# Side-chain replacements in a nanobody designed against a putative phage recombinase

The target is a putative RecA/RadA family phage recombinase from Chryseobacterium sp. 7.

Target sequence: MKNYIEKGEFLHTVLEDTVKGGDLVIKEDTIGVAVSDGNGIDLCAIAVEGVFELPKATGVALSQGKKAYFISADKTVTGVASGNTLIGYVWETADATNPVVRVKIG

Starting nanobody, numbered sequentially along the chain: QVQLQESGGGLVQPGGSLRLSCTASESVDNIHFMGWYRQISGKERELVARIRWSNGATDYSDSVKGRFTITRDNTKNTVYLQMNSLKRGDTAVYYCNAILISSHYISFIWGQGTQVTVSS

Backbone model:
């Protein structure tokens, strides 16, 4: 198939030397996890498929299996679609006081 | 590499008080949240208290409301947890946590943990 390139588990981009492996990387509308440290020069992999732990919006309880949306201004996850970017699905219920939520992306 | 320096903790009798502190080890200007989680033996790590760095808004778990107070010193990237009226059920390892956000990166930083034991 001419239009198939690869599985798409990893995005490759240059990461600044302040980025460490395990950091979340926001690439436009996509979120991934840096596989290795950045050095400002070489292409590095970011994992863009998987279950990731992300900051959650204050006061929002998110149930397992619900759609997860990213508030670009706050860089937190919410369940509210309007004005926000769909990034995946809530992997485990997170109560309102939890500052983080696990989201399946990709 | 940013690290969190924790202090405080120890052994205290029921009804007693302890104060925990946590400081980012390097100059950091992108703190989004800072606070504490705890792990009671045999249970998952749970939120205790946190501060949103932009406006100082606080959140507490129901089990500590009215007894614990989280405060901050913006100039030192430090948070404090005043724990009053301690109960045996507060016995846990307390972990400082910071969430750092820049325009393109989000980092979760954890402290090494501080034991708090409430026993007579």
């Amino acid at each position: 198939m001419k239009n198939y390139i690869e599985k798409g588990e990893f995005l490759h981009t240059v990461l600044e030397d302040t980025v460490k492996g395990g950091d979340l990387v926001i690439k436009e509308d996509t979120i991934g996890v840096a596989v290795s440290d950045g050095n400002g020069i070489d292409l590095c992999a970011i994992a863009v498929e998987g279950v990731f732990e992300l900051p959650k919006a204050t006061g929002v309880a998110l149930s397992q299996g619900k759609k997860a949306y990213f508030i670009s201004a706050d860089k937190t996850v919410t369940g509210v679609a309007s004005g926000n970017t769909l990034i995946g699905y809530v992997w485990e219920t997170a109560d309102a006081t939890n500052p983080v939520v696990r989201v399946k992306i990709g | 590499q940013v690290q969190l320096q924790e202090s405080g903790g120890g052994l205290v009798q029921p009804g007693g008080s302890l104060r925990l502190s946590c400081t980012a080890s390097e100059s950091v200007d992108n703190i989004h949240f800072m606070g504490w989680y705890r792990q009671i033996s045999g249970k998952e790590r749970e939120l205790v208290a946190r501060i949103r760095w932009s406006n100082g808004a606080t959140d507490y778990s129901d089990s500590v409301k009215g007894r614990f107070t989280i405060t901050r010193d913006n100039t030192k990237n430090t948070v404090y947890l005043q724990m009053n009226s301690l109960k045996r059920g507060d016995t846990a390892v307390y972990y400082c946590n910071a969430i750092l956000i820049s325009s393109h990166y989000i980092s979760f930083i954890w402290g090494q943990g501080t034991q708090v034991t409430v026993s007579s």

Every structure and every effect on binding described here is a computed prediction, not a measurement.

## 1. What does H32F/S107K/F108Y do to the starting design?

Predicted binding is reduced, so the starting design remains the baseline. There, the binder's CDR1 residue His32 grazes target Asp74 and Thr76. In CDR3, Ser107 hydrogen-bonds to target Asp23, and Phe108 rests against target Leu24 and Pro55. The variant cannot be placed reliably on the target, and no single replacement can be blamed from this step.

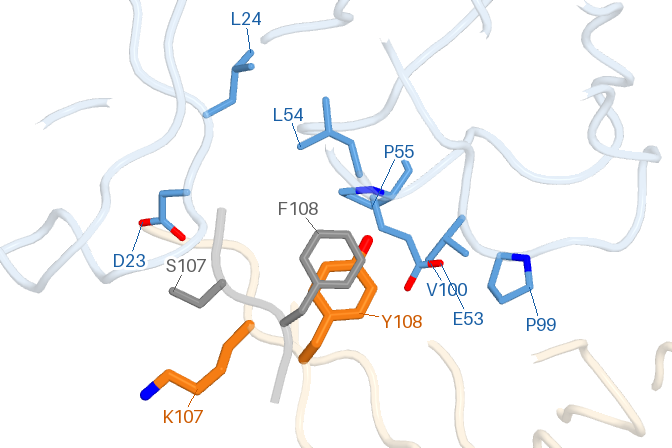
F108Y and S107K, with old side chains in gray, new ones in orange, and target residues including Asp23, Leu24 and Pro55 in blue. The close-ups each come from a single predicted structure, whose polar contacts are dashed; a bond that most other predictions lack is treated as absent in the text.

## 2. How does F108Y fare alone?

It underperforms the baseline in silico. Tyrosine adds only a hydroxyl to the ring that meets target Leu24 and Pro55. Its own contacts are uncertain, but this nonpolar patch may offer the hydroxyl neither room nor a partner.

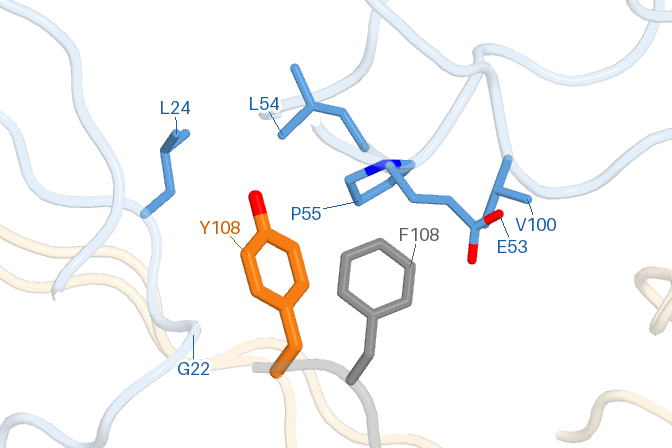
F108Y beside target Leu24, Glu53, Leu54, Pro55 and Val100.

## 3. What follows from I106A in CDR3?

The variant is a poorer predicted binder. Binder Ile106 makes a backbone hydrogen bond with target Leu24 and nestles against target Leu24, Ile26 and Pro55. No dependable complex emerges with alanine. Since it could in principle keep the backbone bond, lost hydrophobic bulk is the likelier cause.

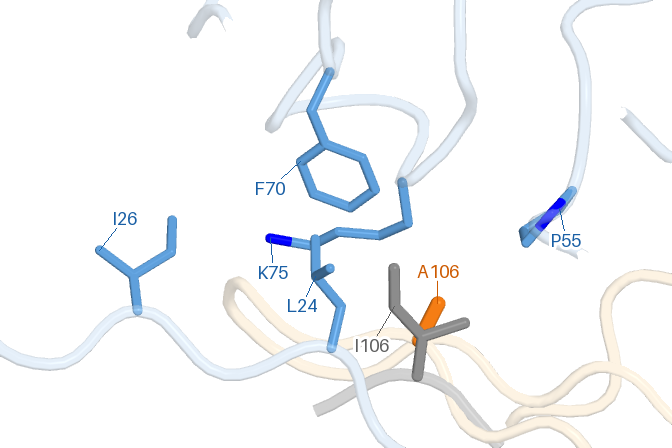
I106A among target Leu24, Ile26, Pro55 and Phe70.

## 4. How does the design respond to F108H?

It is less likely to bind, by the model. Histidine keeps a flat ring but is smaller and more polar than phenylalanine. Its placement is unresolved, though together with F108Y the result suggests that target Leu24 and Pro55 prefer a wholly nonpolar ring.

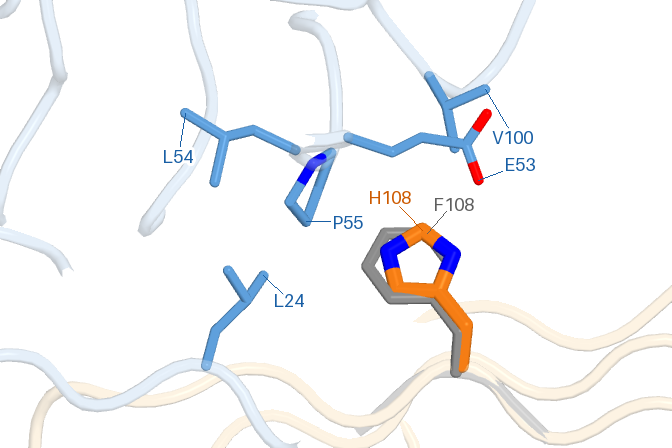
F108H laid onto the baseline's pose, near target Leu24, Pro55 and Val100.

## 5. What is the effect of R50N/I106Y/S107R?

This combination is predicted to bind worse. In the baseline, CDR2 residue Arg50 lies against target Pro99, binder Ile106 sits in the hydrophobic patch, and binder Ser107 bonds to target Asp23. Tyrosine might crowd that patch, but without a trustworthy pose or separate tests, the cause stays open.

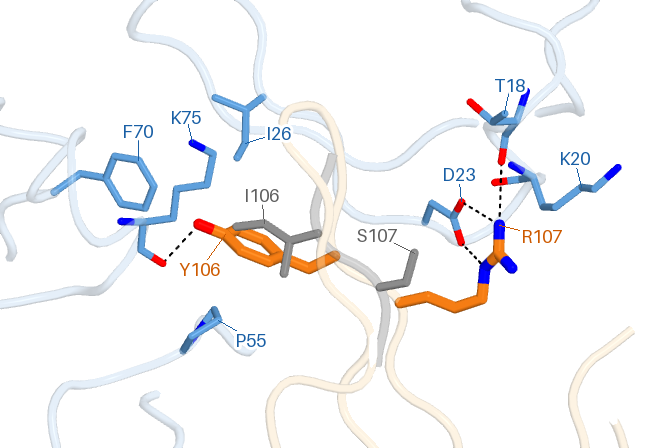
I106Y and S107R with target Thr18, Asp23, Ile26 and Pro55.

## 6. What happens with I101Q in CDR3?

Predicted binding is reduced. Binder Ile101 leans on target Lys75, whose long hydrocarbon stem can suit a nonpolar neighbour. A polar amide may serve less well there, although the model leaves glutamine's contacts undetermined.

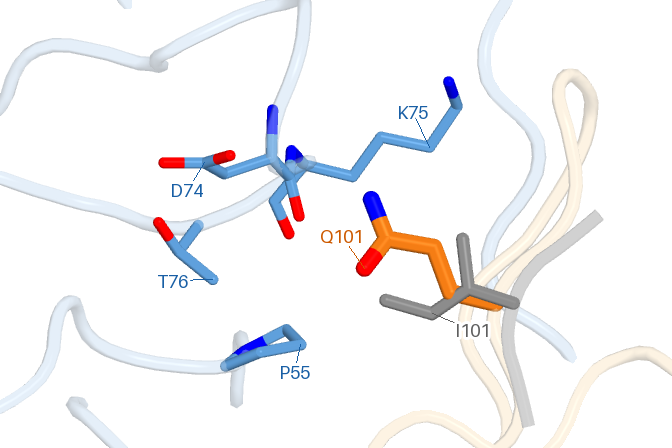
I101Q overlaid on the baseline's pose, with target Pro55, Asp74, Lys75 and Thr76.

## 7. How does S103Y compare with the baseline?

It is a poorer predicted binder. Ser103 in CDR3 only brushes target Ile26 and Lys75, and the tyrosine variant has no reliable placement. These faint contacts do not explain the result.

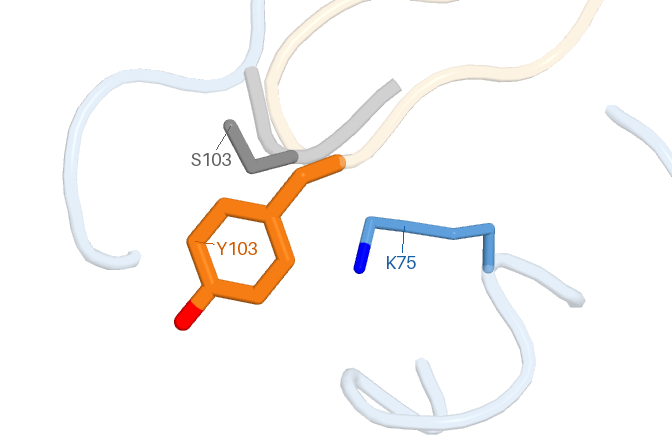
S103Y near target Lys75.

## 8. What comes of H32F/A57E/S107K?

The variant outperforms the starting design in silico and becomes the baseline. Where binder Ser107 made a hydrogen bond to target Asp23, Lys107 lies along that residue, forms a salt bridge with it and hydrogen-bonds to the backbone of target Thr18. Binder Phe32 settles against target Thr76, which histidine only grazed. CDR2 position 57 has no lasting contact before or after.

Lysine's reach and positive charge plausibly suit this acidic spot, but no replacement is isolated here. H32F and S107K also appear in step 1, where F108Y may have masked a benefit.

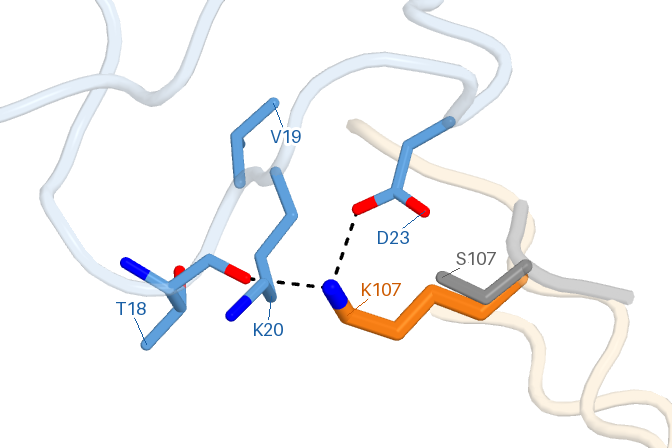
S107K with target Thr18, Val19, Lys20 and Asp23.

## 9. What does F33V do in CDR1?

Predicted binding is improved, and Val33 joins the baseline. Binder Phe33 only skimmed target Thr58, whereas valine sits against target Pro99. Binder Arg52 also gains contact with Pro99 and a hydrogen bond to the backbone of target Lys56. The smaller side chain may let the neighbouring loop settle closer. The gain comes even though Arg52 nears the like charge of Lys56 and binder Phe108 loses touch with target Val100.

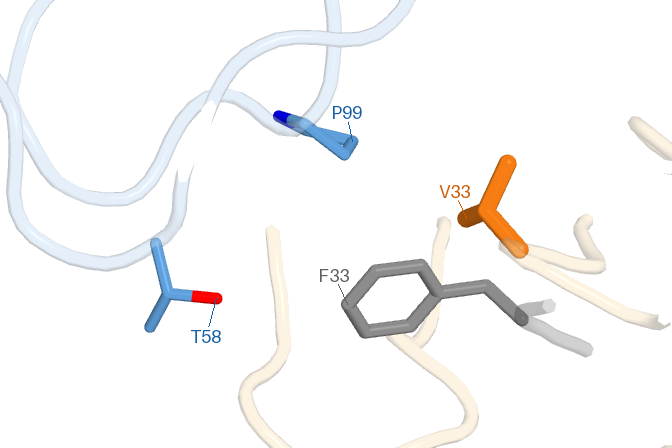
F33V beside target Thr58 and Pro99.

## 10. How does Y105S/I106E/K107S turn out?

It is predicted to bind far worse. In the baseline, binder Tyr105 covers target Glu16, Val19 and Val25, while Ile106 fills the hydrophobic patch and Lys107 holds target Asp23 and Thr18. The variant yields no credible complex. It removes a ring and a salt-bridge partner and puts a charge at a nonpolar site, any of which could contribute.

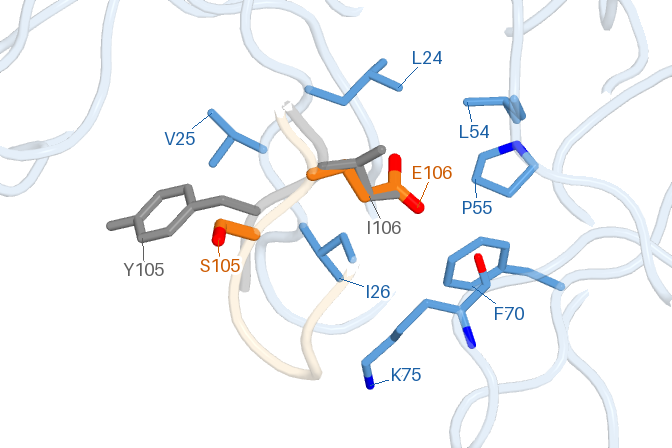
I106E and Y105S superimposed on the baseline's pose, with target Leu24, Val25, Ile26 and Pro55.

## 11. What is the result of R50I in CDR2?

The variant is a far better predicted binder and is carried forward. Binder Arg50 hydrogen-bonded to target Asn98 and touched target Pro99; isoleucine keeps only the proline contact. Binder Asp59 now meets target Thr97, and binder Phe108 gains target Leu54 and Pro55. Binder Arg52 no longer sits near the charge of target Lys56, while binder Phe32 and Val33 ease away from Pro99.

A compact hydrophobic side chain probably fits the proline ring better than a long charged one, letting the wider interface reseat.

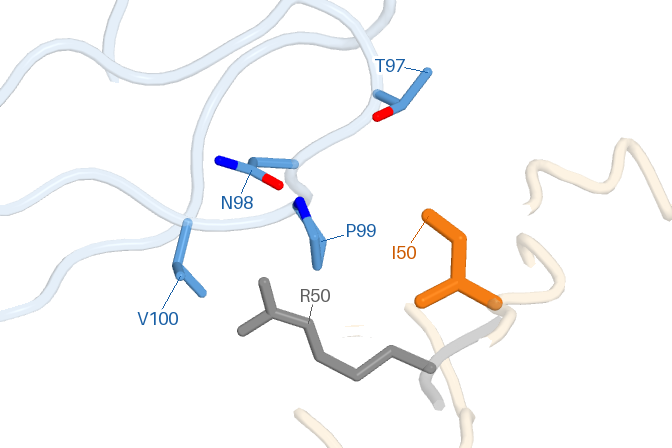
R50I alongside target Thr97, Asn98, Pro99 and Val100.

## 12. How does I101Q behave on this baseline?

Predicted binding is greatly reduced. Binder Ile101 now contacts both Pro55 and Lys75 of the target. Glutamine stays against Lys75 and adds hydrogen bonds to the target backbone at Asp74 and Lys75, but gives up Pro55. Binder Gln1 also leaves target Lys20. The new bonds apparently fail to repay the lost nonpolar contact and the cost of stripping water from an amide, consistent with step 6.

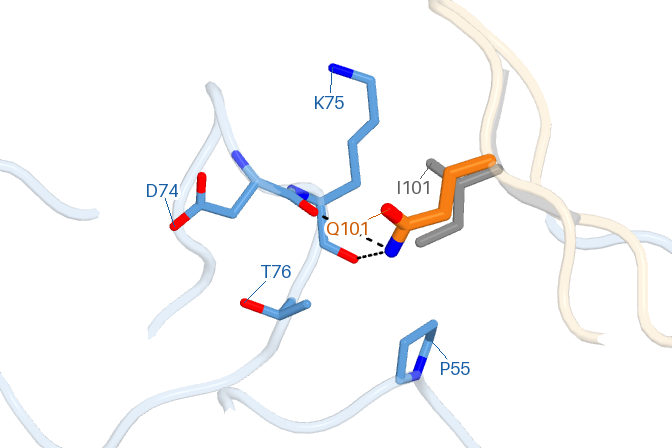
I101Q among target Pro55, Asp74, Lys75 and Thr76.

## 13. What does S103A/Y105R/F108L change?

The design becomes far less likely to bind, by the model. Binder Phe108 spans target Leu24, Glu53, Leu54, Pro55 and Val100, of which leucine retains only Glu53. Binder Arg105 keeps tyrosine's contact with target Val19, adds target Thr18 and Asp23, and bonds to the Thr18 backbone as binder Lys107 loses that bond. Binder position 103 stays peripheral.

New contacts from binder Val33 to target Pro99 and binder Ile99 to target Pro55 do not compensate. Losing the phenyl ring is a plausible cause, but so is competition between Arg105 and Lys107.

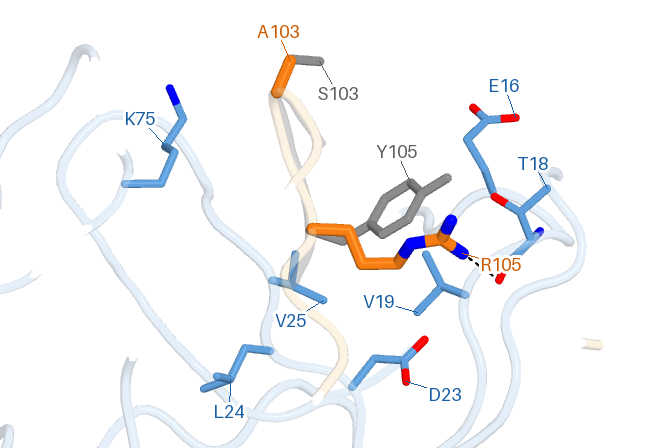
Y105R and S103A with target Thr18, Val19, Asp23 and Lys75.

## 14. What happens with H104D in CDR3?

Predicted binding is essentially unchanged, and the baseline keeps His104. Both residues make the same backbone-to-backbone hydrogen bond with target Ile26, which probably explains why the side chain matters little.

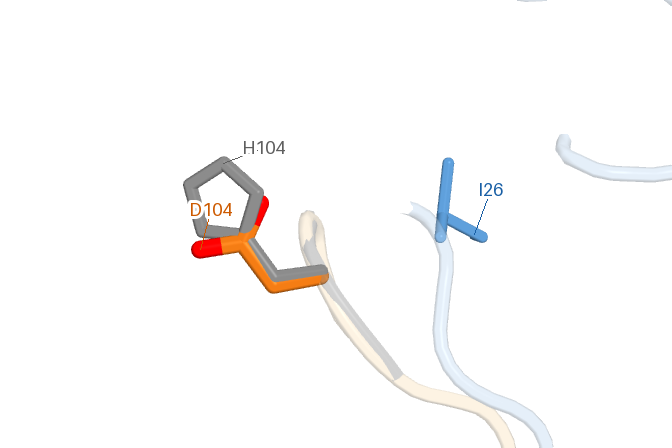
H104D next to target Ile26.

## 15. How does S103Y fare on this baseline?

It performs about equally in silico and is not kept. Tyrosine, like serine, makes only glancing contact with target Ile26 and Lys75, and binder Gln1 parts from target Lys20 at no evident cost. The same replacement underperforms in step 7, so this baseline may better absorb a change at its edge.

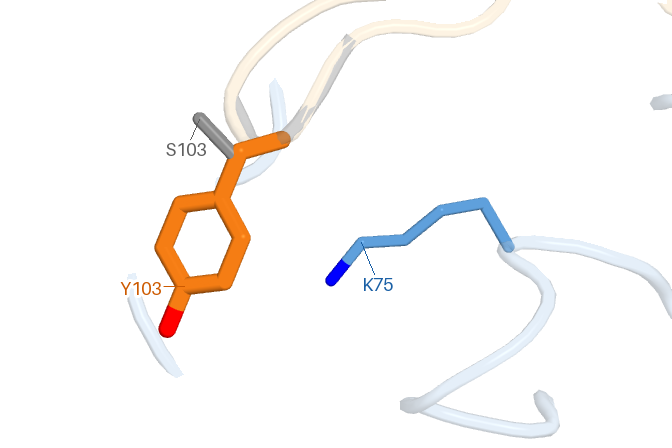
S103Y beside target Lys75.

## 16. What follows from V33Y/I99Y/I106V?

The variant is a far poorer predicted binder. In the baseline, binder Val33 lightly touches target Pro99, and CDR3 residue Ile99 skirts target Pro55 and Val100. Tyrosines may be too bulky for these margins, while valine shortens the side chain facing target Leu24, Ile26 and Pro55. The variant's pose is uncertain, and these effects cannot be separated.

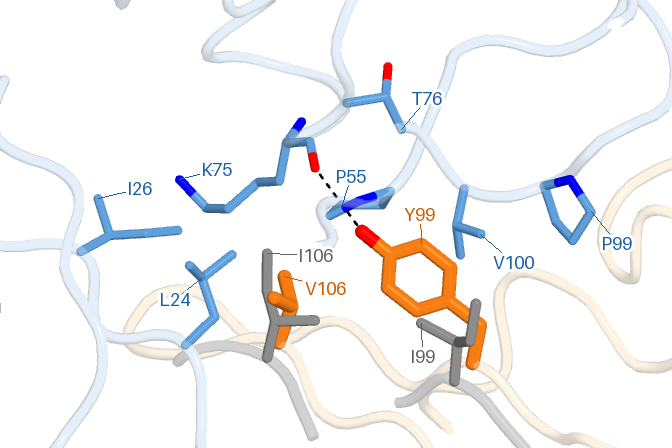
I106V and I99Y with target Leu24, Ile26, Pro55 and Val100.

## 17. What is the effect of E57D in CDR2?

The design is about as likely to bind, by the model, so Glu57 stays. Glutamate only just reaches target Thr58, and the shorter aspartate keeps the charge without any persistent contact. That fleeting touch seems to contribute little.

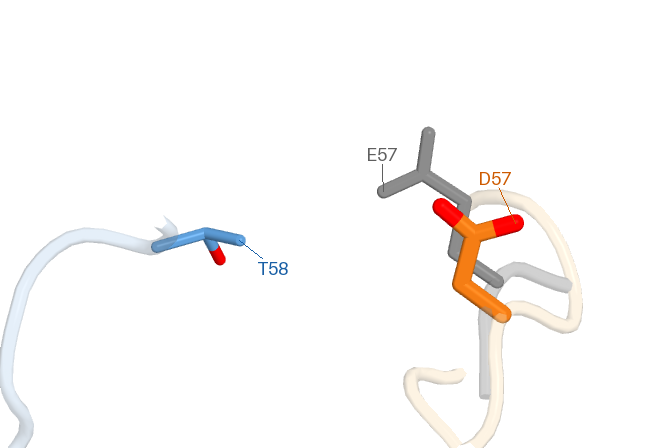
E57D near target Thr58.

## 18. How does H104T compare with the baseline?

It is predicted to bind about as well, and His104 is retained. Threonine preserves the main-chain hydrogen bond with target Ile26. Ring-shaped, acidic and branched residues all behave alike here, which points to a role for the backbone.

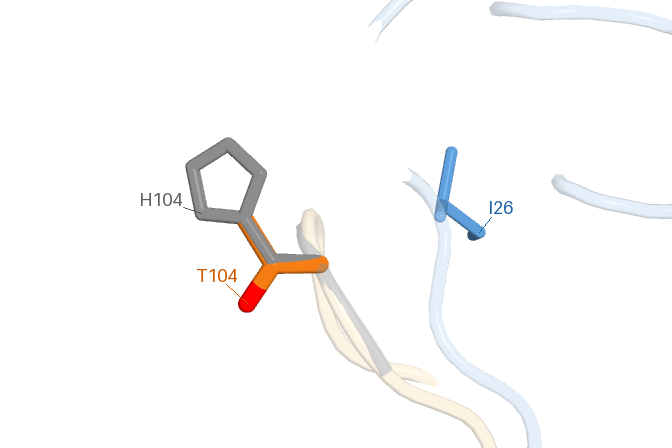
H104T beside target Ile26.

## The best design and what the target wants

The best design of the series is the baseline set in step 11. It carries H32F/F33V/R50I/A57E/S107K, has a confidently modelled interface and is predicted to bind far better than the start.

Final sequence: QVQLQESGGGLVQPGGSLRLSCTASESVDNIFVMGWYRQISGKERELVAIIRWSNGETDYSDSVKGRFTITRDNTKNTVYLQMNSLKRGDTAVYYCNAILISSHYIKFIWGQGTQVTVSS

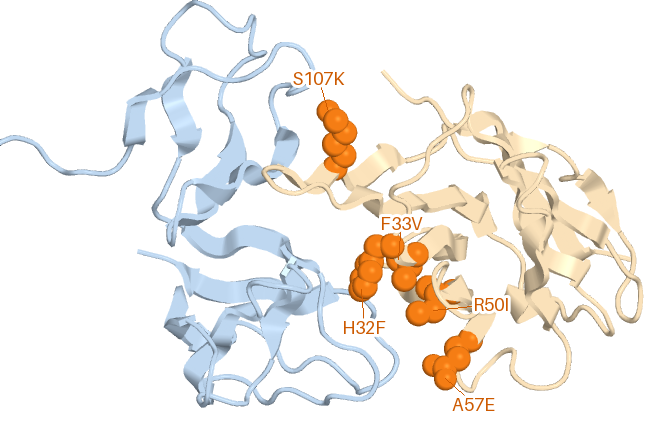
The whole final complex, with the target in pale blue, the binder in pale orange and side chains that differ from the start as orange spheres.

The predictions favor a CDR3 that pairs its backbone, at positions 104 and 106, with the target strand bearing Leu24 and Ile26, and covers the surface around target Pro55 with nonpolar side chains. Single replacements support binder Ile101, Ile106 and Phe108 in that covering role. Binder Lys107, paired with target Asp23, and the aromatic Phe32 and Tyr105 also appear favorable, though they are tested only in combinations.

Toward target Pro99, the predictions favor compact hydrophobic residues, namely binder Ile50 and Val33. Binder positions 57 and 104 tolerate the alternatives tried, while 103 accepts tyrosine in the best design but not in the start.

The model disfavors glutamine at binder position 101, alanine at 106 and a more polar ring at 108. On this target, it tends to reward a close nonpolar fit over extra side-chain hydrogen bonds.